The target is a putative PLP-dependent threonine dehydratase from Amycolatopsis.

Target sequence: MLTTRLDTARIRAARTVIDPVFLDTPCYRCDALEPVLACAVGIKLETANPVRCFKGRGTEVIADALGSGAVVCASAGNLGQALAWSGRRRGLDVTVVAARSAPVAKLDRIRALGARLELVDGDFERAREQAADIARHHDIRLVEDSLDLETCEGAATIGLELVEQAPSADVVLIALGGGAMATGVGHVLKALAPGVEVICVQPLGAPAMTLSWRQRRVVTTESAETIADGVAGRFPIPEVLDDLLQVADDAVLAREESITTGMRLLLDHAGLVVEPSAALGVAAVLEDRERFAGRHVVTIICGSNVDPDTHRRWTSR

Starting minibinder: MKYYLMIYIFKNPDGEEKEEYYVVSEDQFKFLKEAIEEDPDAELIYLEVNEEEAKFLKELLRKLFR

The predicted pose of the binder on its target:
Amino acid sequence: MLTTRLDTARIRAARTVIDPVFLDTPCYRCDALEPVLACAVGIKLETANPVRCFKGRGTEVIADALGSGAVVCASAGNLGQALAWSGRRRGLDVTVVAARSAPVAKLDRIRALGARLELVDGDFERAREQAADIARHHDIRLVEDSLDLETCEGAATIGLELVEQAPSADVVLIALGGGAMATGVGHVLKALAPGVEVICVQPLGAPAMTLSWRQRRVVTTESAETIADGVAGRFPIPEVLDDLLQVADDAVLAREESITTGMRLLLDHAGLVVEPSAALGVAAVLEDRERFAGRHVVTIICGSNVDPDTHRRWTSR
Amino acid sequence: MKYYLMIYIFKNPDGEEKEEYYVVSEDQFKFLKEAIEEDPDAELIYLEVNEEEAKFLKELLRKLFR
Repeated sequence: MLTTRLDTARIRAARTVIDPVFLDTPCYRCDALEPVLACAVGIKLETANPVRCFKGRGTEVIADALGSGAVVCASAGNLGQALAWSGRRRGLDVTVVAARSAPVAKLDRIRALGARLELVDGDFERAREQAADIARHHDIRLVEDSLDLETCEGAATIGLELVEQAPSADVVLIALGGGAMATGVGHVLKALAPGVEVICVQPLGAPAMTLSWRQRRVVTTESAETIADGVAGRFPIPEVLDDLLQVADDAVLAREESITTGMRLLLDHAGLVVEPSAALGVAAVLEDRERFAGRHVVTIICGSNVDPDTHRRWTSR
Repeated sequence: MKYYLMIYIFKNPDGEEKEEYYVVSEDQFKFLKEAIEEDPDAELIYLEVNEEEAKFLKELLRKLFR
């Protein structure tokens, strides 16, 4: 019996408020990857939408629950873009707080989506502090990715689709950042397809949640060193860890070279340009082919928000 | 620059014992060591290596465990 914060009935209801552009995404076998990875590879594609990642599922639930008014989050990345998109469509006043050092292209996309961008000097933690201050001073909703149940409920709808689209899956590989996707999808798979092995993947250079899961306590790290900036969190959320302990069968660490190799393999064999976090599933297989040999392995391609020149540099031989 | 070979022996939450091998920079070693050593169920063995040794060990581990 699962005692997570999640409820399958609420997850099913979330589908009714999420814009269809984010739902019923492709899940298909990529035969070209099989000889390279020695397993049957299923691709769950979360990148063919206006924000090019899975985060829109969660921000649609948030925007629906809020209804009107103002909202703030701290993010230079996928959450900020997705919140800006969902808020614009619903007439919400969206503020996104980001580090001034964030890539200009990411900041420009958030602005183009109509959000007010607040820049801070410092890292993500400084942006989080400023977003919380704005929320408090102006009495507006603060969105906290992975902590807010709506983010997990939205991401969990991927799991509802996987149960139907990949009934023969042996393993689902899930990129582990803050944990909304891992816990949301993991909850649904444990509830509705308990024979599926749920494996979370994190970069070795940003291992905080994996170490927390292994140690069954919150473990923070003083730094993070990975190209996978979308999963480079240092401060696991206790409530998310509690859920993860119930739904993850394993959590594993991937090396940077396996991430870049995975990005290249997805381009070469699946025709997909992906951000580094989306290659973590392939990276995990590359590092342990014996574990996955002969199995049906589904990897969630969680996002494609990557600068093309940077992608070419990371994937060139 | 300084690198470290780390051997991390631990238990997953289900009680399964595992070991992992890392070749990491000194900076990465410092935060990994700190995060790992407070776990009473874990054992960490490490050895300082130079850059040439680190490249060799990374390639050797890739071939032996893949």

All structures and binding outcomes here are predicted from models of the complex, not measured.

The first variant makes two substitutions in the starting binder, its parent: E38I and R66N. E38, in helix 1, forms a salt bridge with target R217, while the terminal R66 has no steady partner. The binding outlook is likely strongly negative. The binder docks differently, with I38 disengaged and N66 against target Q165, P167 and S168. Losing the salt bridge may undermine the original pose, though neither substitution is tested alone.

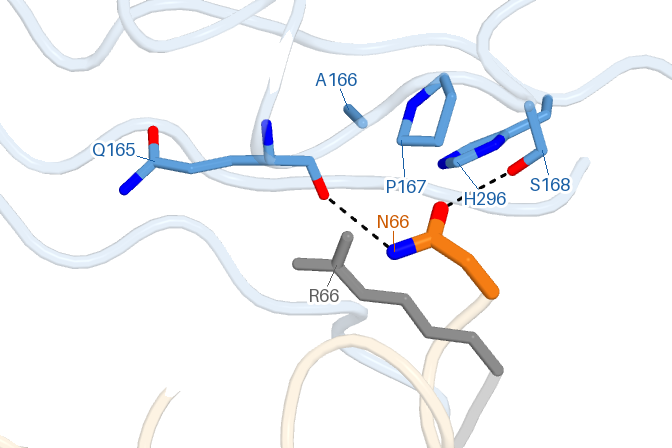
R66N near target Q165, P167 and S168, with the parent laid onto the new pose (old side chain gray, new orange, target residues blue). Each close-up shows one of several predicted models, with close polar atoms joined by dashes; the discussion ignores those that don't recur across predictions.

Next come P13D and I36Q. The binder's loop residue P13 rests against target W213, R216 and L245, and I36 in helix 1 grazes target L211 and Q215. Carrying this pair, the binder is predicted to bind far worse than the parent. In an altered pose, D13 pairs with target R289 and Q36 meets target L204. Aspartate probably cannot replace the nonpolar ring and backbone rigidity of proline.

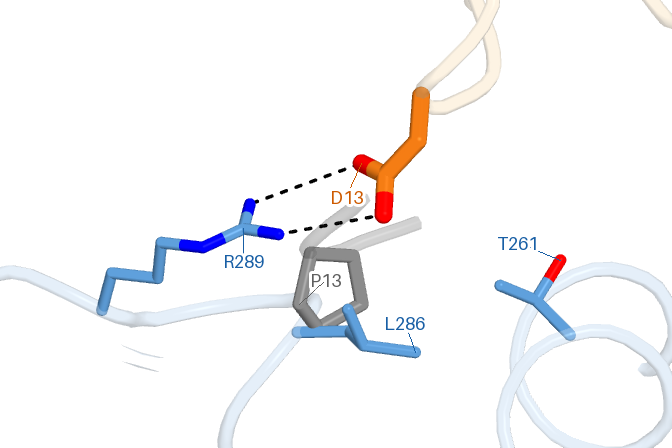
P13D near target T261, L286 and R289, with the parent laid onto the new pose.

D27K in helix 1 and R62D in helix 2 reverse the charges of binder residues that lack steady target contacts. The prediction is that they enhance binding. K27 forms a salt bridge with target E225, and D62 with target R255, although binder Y21 and Y22 lose their contacts with that arginine. Both new charges complement their neighbors, which plausibly explains the gain. This variant becomes the parent.

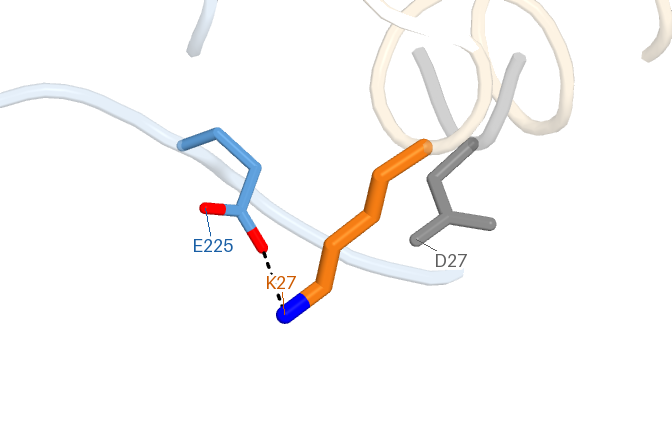
D27K beside target E225.

P13E and K27M replace the proline lying against target W213, R214, R216 and L245, and the lysine paired with target E225. The expected effect on binding is strongly negative. The pose changes, leaving E13 only loosely near target T261, L286 and R289, and M27 near target V219 and T220. Giving up loop packing and a salt bridge together may leave too little to hold the binder in place.

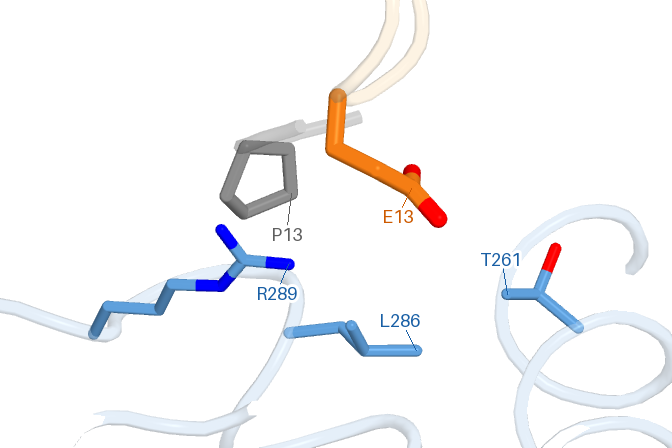
P13E near target T261, L286 and R289, with the parent laid onto the new pose.

F10M and F65V each remove an aromatic ring. F10, in strand 1, lies against target R214, while F65 in helix 2 just brushes target E287. With these substitutions, modelled binding is much weaker than the parent's. M10 still meets R214 and V65 settles against E287, but binder N12 loses target W213 and D250, and binder P13 loses R214. One possibility is that the F10 ring helps position the adjoining loop.

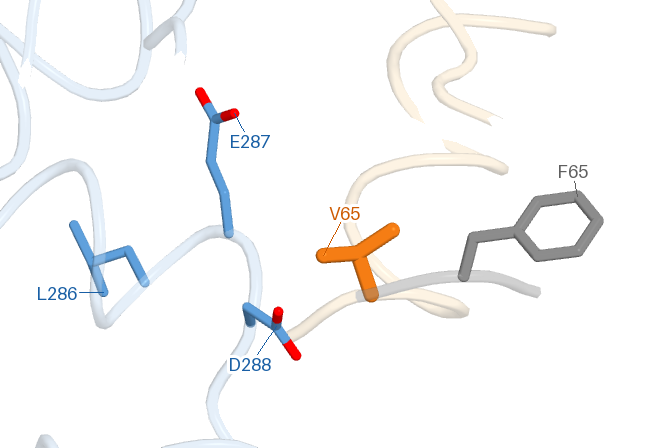
F65V beside target L286, E287 and D288.

Q28L and E38Q both lie in helix 1. Q28 skims target G205 and E225, and E38 holds target R217 through a salt bridge and a backbone hydrogen bond. The predicted call is improved binding. L28 nestles against target L204, Q38 hydrogen-bonds to R217, and binder Y22 regains target R255. Leucine against leucine probably adds useful hydrophobic contact, while glutamine appears able to serve R217 without a charge. Both substitutions are carried forward.

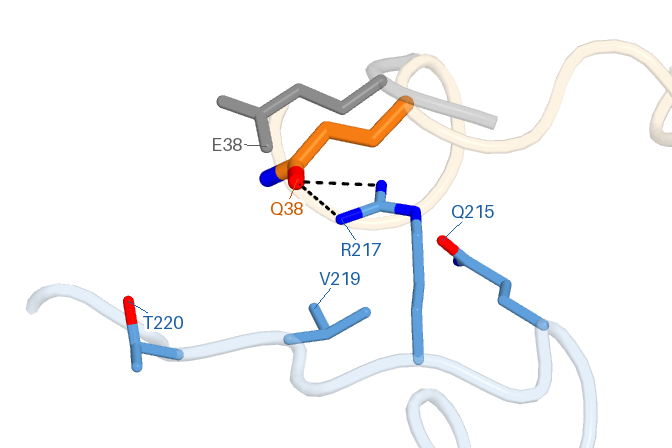
E38Q among target Q215, R217, V219 and T220.

N12E is paired with K27M. N12, at the end of strand 1, contacts target W213 and hydrogen-bonds to target D250, while K27 bridges to target E225. The predicted outlook for binding is very unfavorable. E12 puts a negative charge beside D250, and M27 touches E225 without the salt bridge. Trading a hydrogen bond for repulsion is a likely cost, perhaps compounded by the lost charge pair.

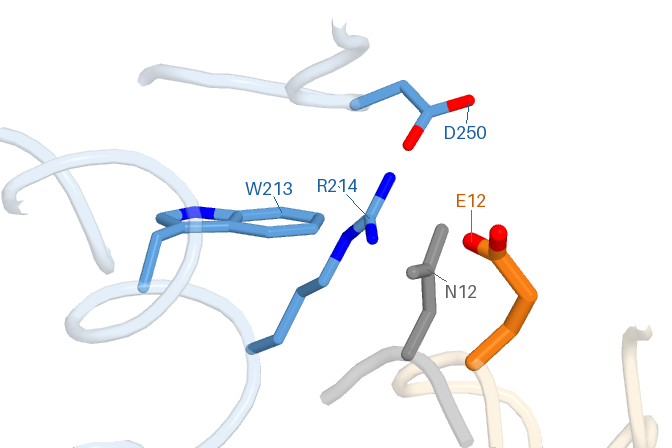
N12E beside target W213, R214 and D250.

Q38Y and D62N alter the binder's hydrogen bonds to target R217 and its salt bridge with target R255, respectively. D62 also sits near the like-charged target E257. Carrying both, the binder is expected to bind worse than the parent. Y38 hardly reaches R217, and N62 holds R255 by a hydrogen bond alone. Looser ties to these arginines seem to outweigh any relief from repulsion.

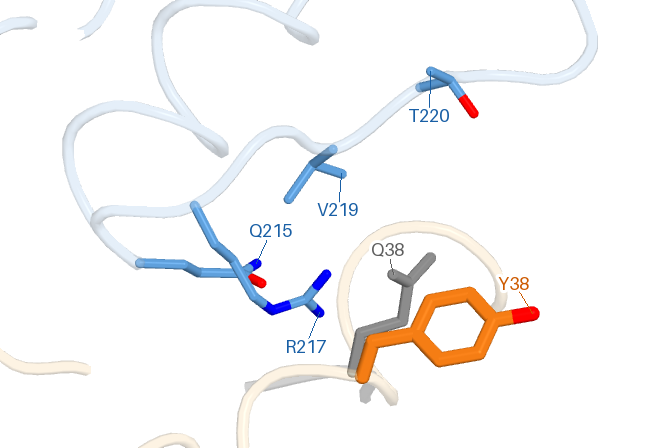
Q38Y among target Q215, R217, V219 and T220.

N12S shortens the residue that engages target W213 and D250, and R66E reverses a terminal charge lying loosely by target L286 and R289. The pair is predicted to reduce binding sharply. S12 has no steady contact, neighboring P13 loses target R214 and R216, and E66 stays peripheral. Serine may be too short for the job. Together with N12E, this suggests that the site needs both the reach and the neutral amide of asparagine.

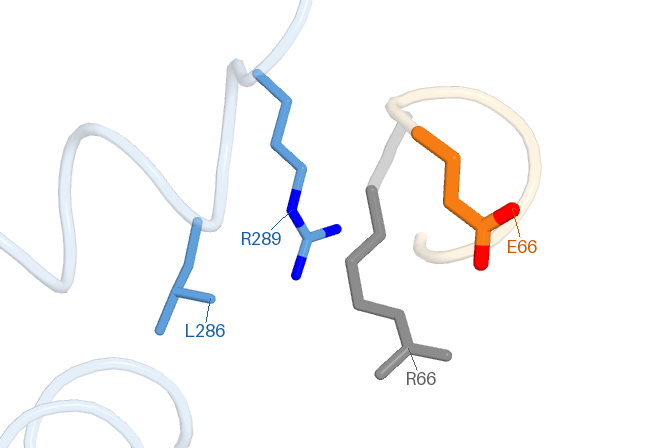
R66E near target L286 and R289.

Y8Q and D39L change a strand 1 tyrosine resting on target L211 and a loop aspartate resting on target Q215. The effect on binding is likely to be strongly negative. Q8 leaves L211 to hydrogen-bond with target R214, and L39 contacts target Q215 and V219. Binder A35 also loses its backbone hydrogen bond to Q215, and Y22 parts from target R255. The new contacts apparently cannot repay these losses, including the aromatic cover over L211.

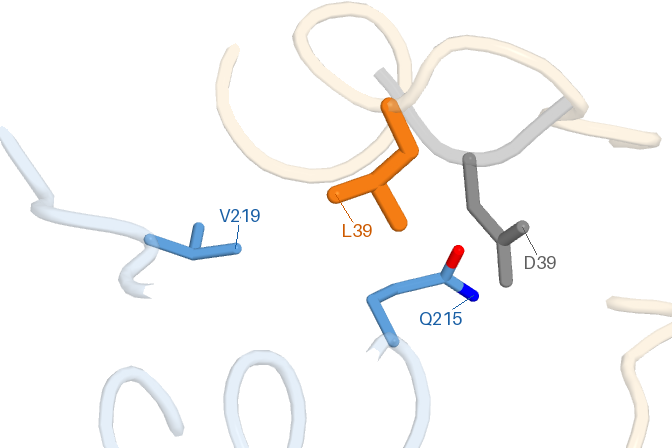
D39L beside target Q215 and V219.

Another variant combines P13E with F31Q. P13 sits against target W213, R214 and R216, while F31 in helix 1 covers target G205, P207 and T221. This binder is computed to bind far more weakly than the parent. Q31 exchanges that packing for a hydrogen bond to target S223, and E13 keeps only glancing contact. Binder N12 loses W213, and both it and binder K18 release target D250, suggesting that disturbing the loop unseats its neighbors.

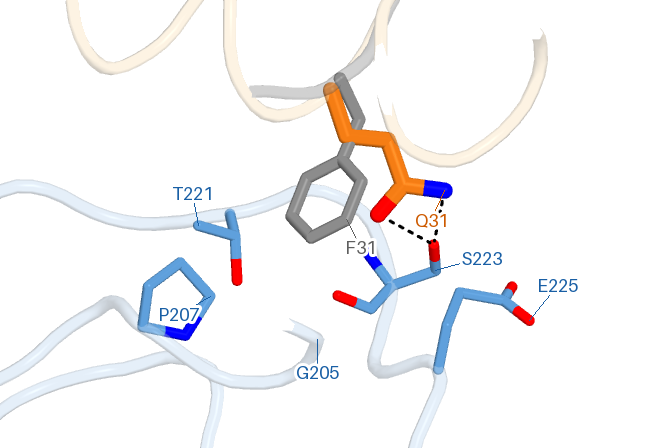
F31Q near target G205, P207, T221 and S223.

P13E is then tried with Y22W, replacing the same proline and a strand 2 tyrosine that lies against target L204 and R255. The prediction is a large loss of binding. E13 touches target W213, and W22 meets target L204 and L253, but binder N12 and K18 lose the same contacts as in the previous variant. That repetition points to the shared proline substitution, leaving the effect of tryptophan uncertain.

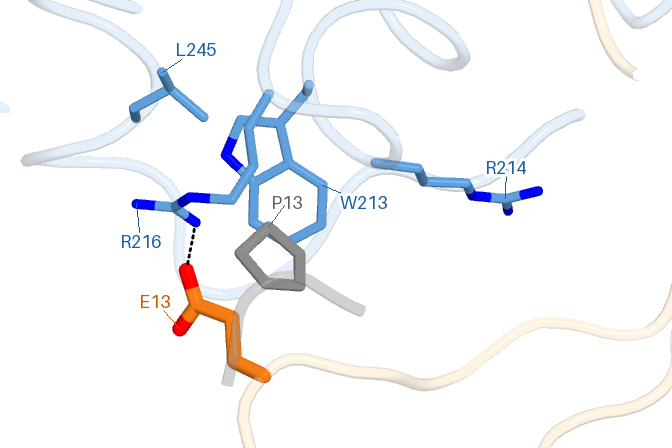
P13E beside target W213, R214, R216 and L245.

A35Q and F65Q put a glutamine in each helix. A35 has a backbone hydrogen bond to target Q215, and F65 skirts target residues L286 to R289. The modelled binding outlook is strongly negative. Q35 reaches target L211 but loses the hydrogen bond, binder F31 slips off target G205, and Q65 remains marginal. A long polar side chain may fit poorly beside the nonpolar L211.

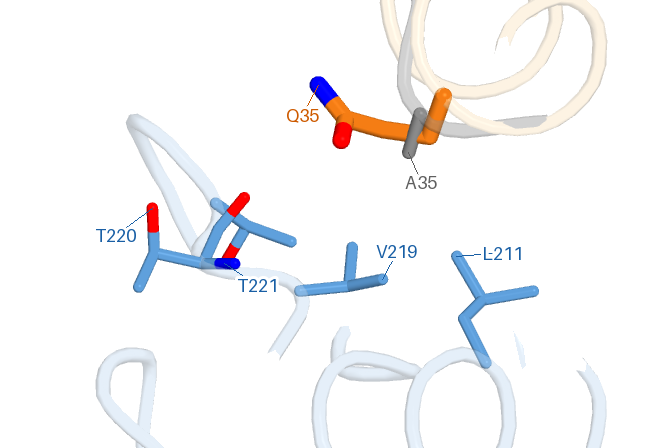
A35Q among target L211, V219, T220 and T221.

F31M and A35V sit a helical turn apart. F31 covers target G205, P207 and T221, and A35 makes its backbone hydrogen bond to target Q215. Carrying these substitutions, the binder is predicted to bind better than the parent. M31 retains P207 and T221, while V35 keeps the hydrogen bond and adds contact with target L211 and V219. Binder Q38 gives up its backbone bond to target R217. Compact, nonpolar valine plausibly fills space that alanine leaves open and glutamine suits poorly. This variant becomes the parent.

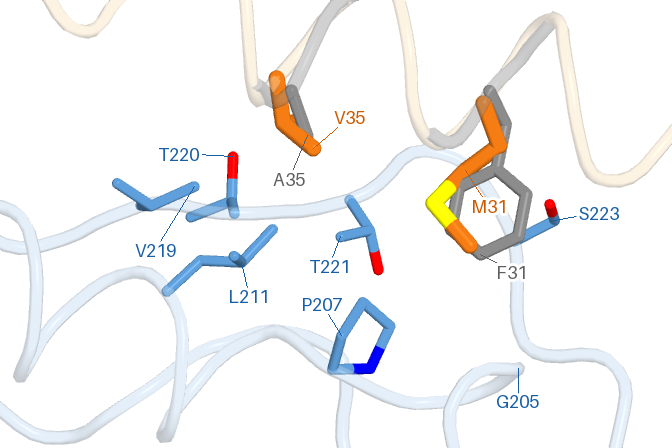
F31M and A35V near target P207, L211, V219 and T221.

E34R and K58E are both charge reversals. E34 in helix 1 sits near the like-charged target E222, and K58 in helix 2 forms a salt bridge with target E257. The predicted call is essentially no change in binding. R34 now pairs with E222, while E58 pairs with target R255 but lies close to the negative E257. Gains and losses may cancel, or these charges may matter little. The parent is retained.

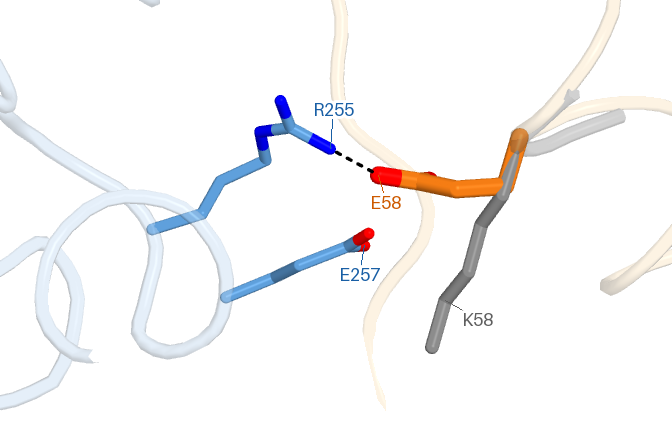
K58E beside target R255 and E257.

M31A and I36F redistribute bulk along helix 1. M31 lies against target P207 and T221, whereas I36 only grazes target Q215. The likely effect on binding is strongly negative. A31 loses the methionine's packing. F36 reaches target L211, but binder Y8 loses that residue, V35 loses its hydrogen bond to Q215, and Y22 leaves target R255. Alanine is probably too small, and phenylalanine may crowd out an existing contact.

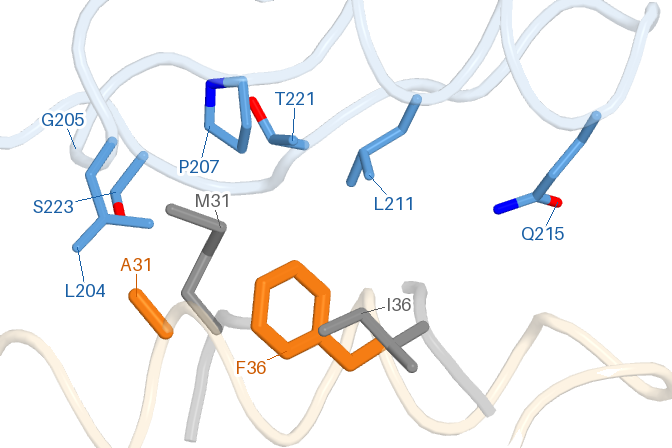
M31A and I36F near target P207, L211, Q215 and T221.

The best design overall carries D27K, Q28L, F31M, A35V, E38Q and R62D. It is predicted to bind far better than the starting binder, with a confidently modelled interface.

Final sequence: MKYYLMIYIFKNPDGEEKEEYYVVSEKLFKMLKEVIEQDPDAELIYLEVNEEEAKFLKELLDKLFR

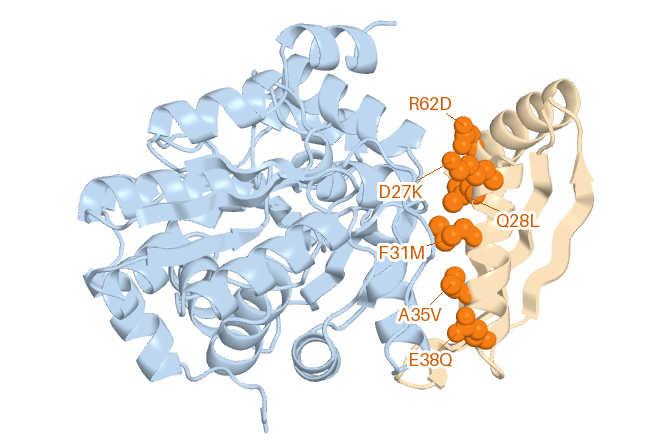
The final complex, with the target pale blue, the binder pale orange and side chains that differ from the start as orange spheres.

For this target, the predictions favor medium-sized nonpolar side chains along the binder's first helix: L28 and L32 against target L204, M31 against target P207 and T221, and V35 against target L211 and V219. Aromatic residues on the binder's strands complete this surface, with Y8 on target L211, F10 on target R214 and Y22 on target L204 and R255. Near target W213 and D250, the models prefer the binder's neutral amide at N12 and rigid ring at P13, supported by the positive K18.

Around that packing, the favored binder residues complement the target's charges: K27 for target E225, D62 for target R255, and a hydrogen-bonding Q38 for target R217. Because substitutions come in pairs, each individual preference remains an inference. With that caution, the predictions argue against acidic residues at binder positions 12 and 13, shortening N12, a tiny or polar residue at 31, glutamine at 8 or 35, and extra bulk at 36 or 38 that comes at the expense of established contacts.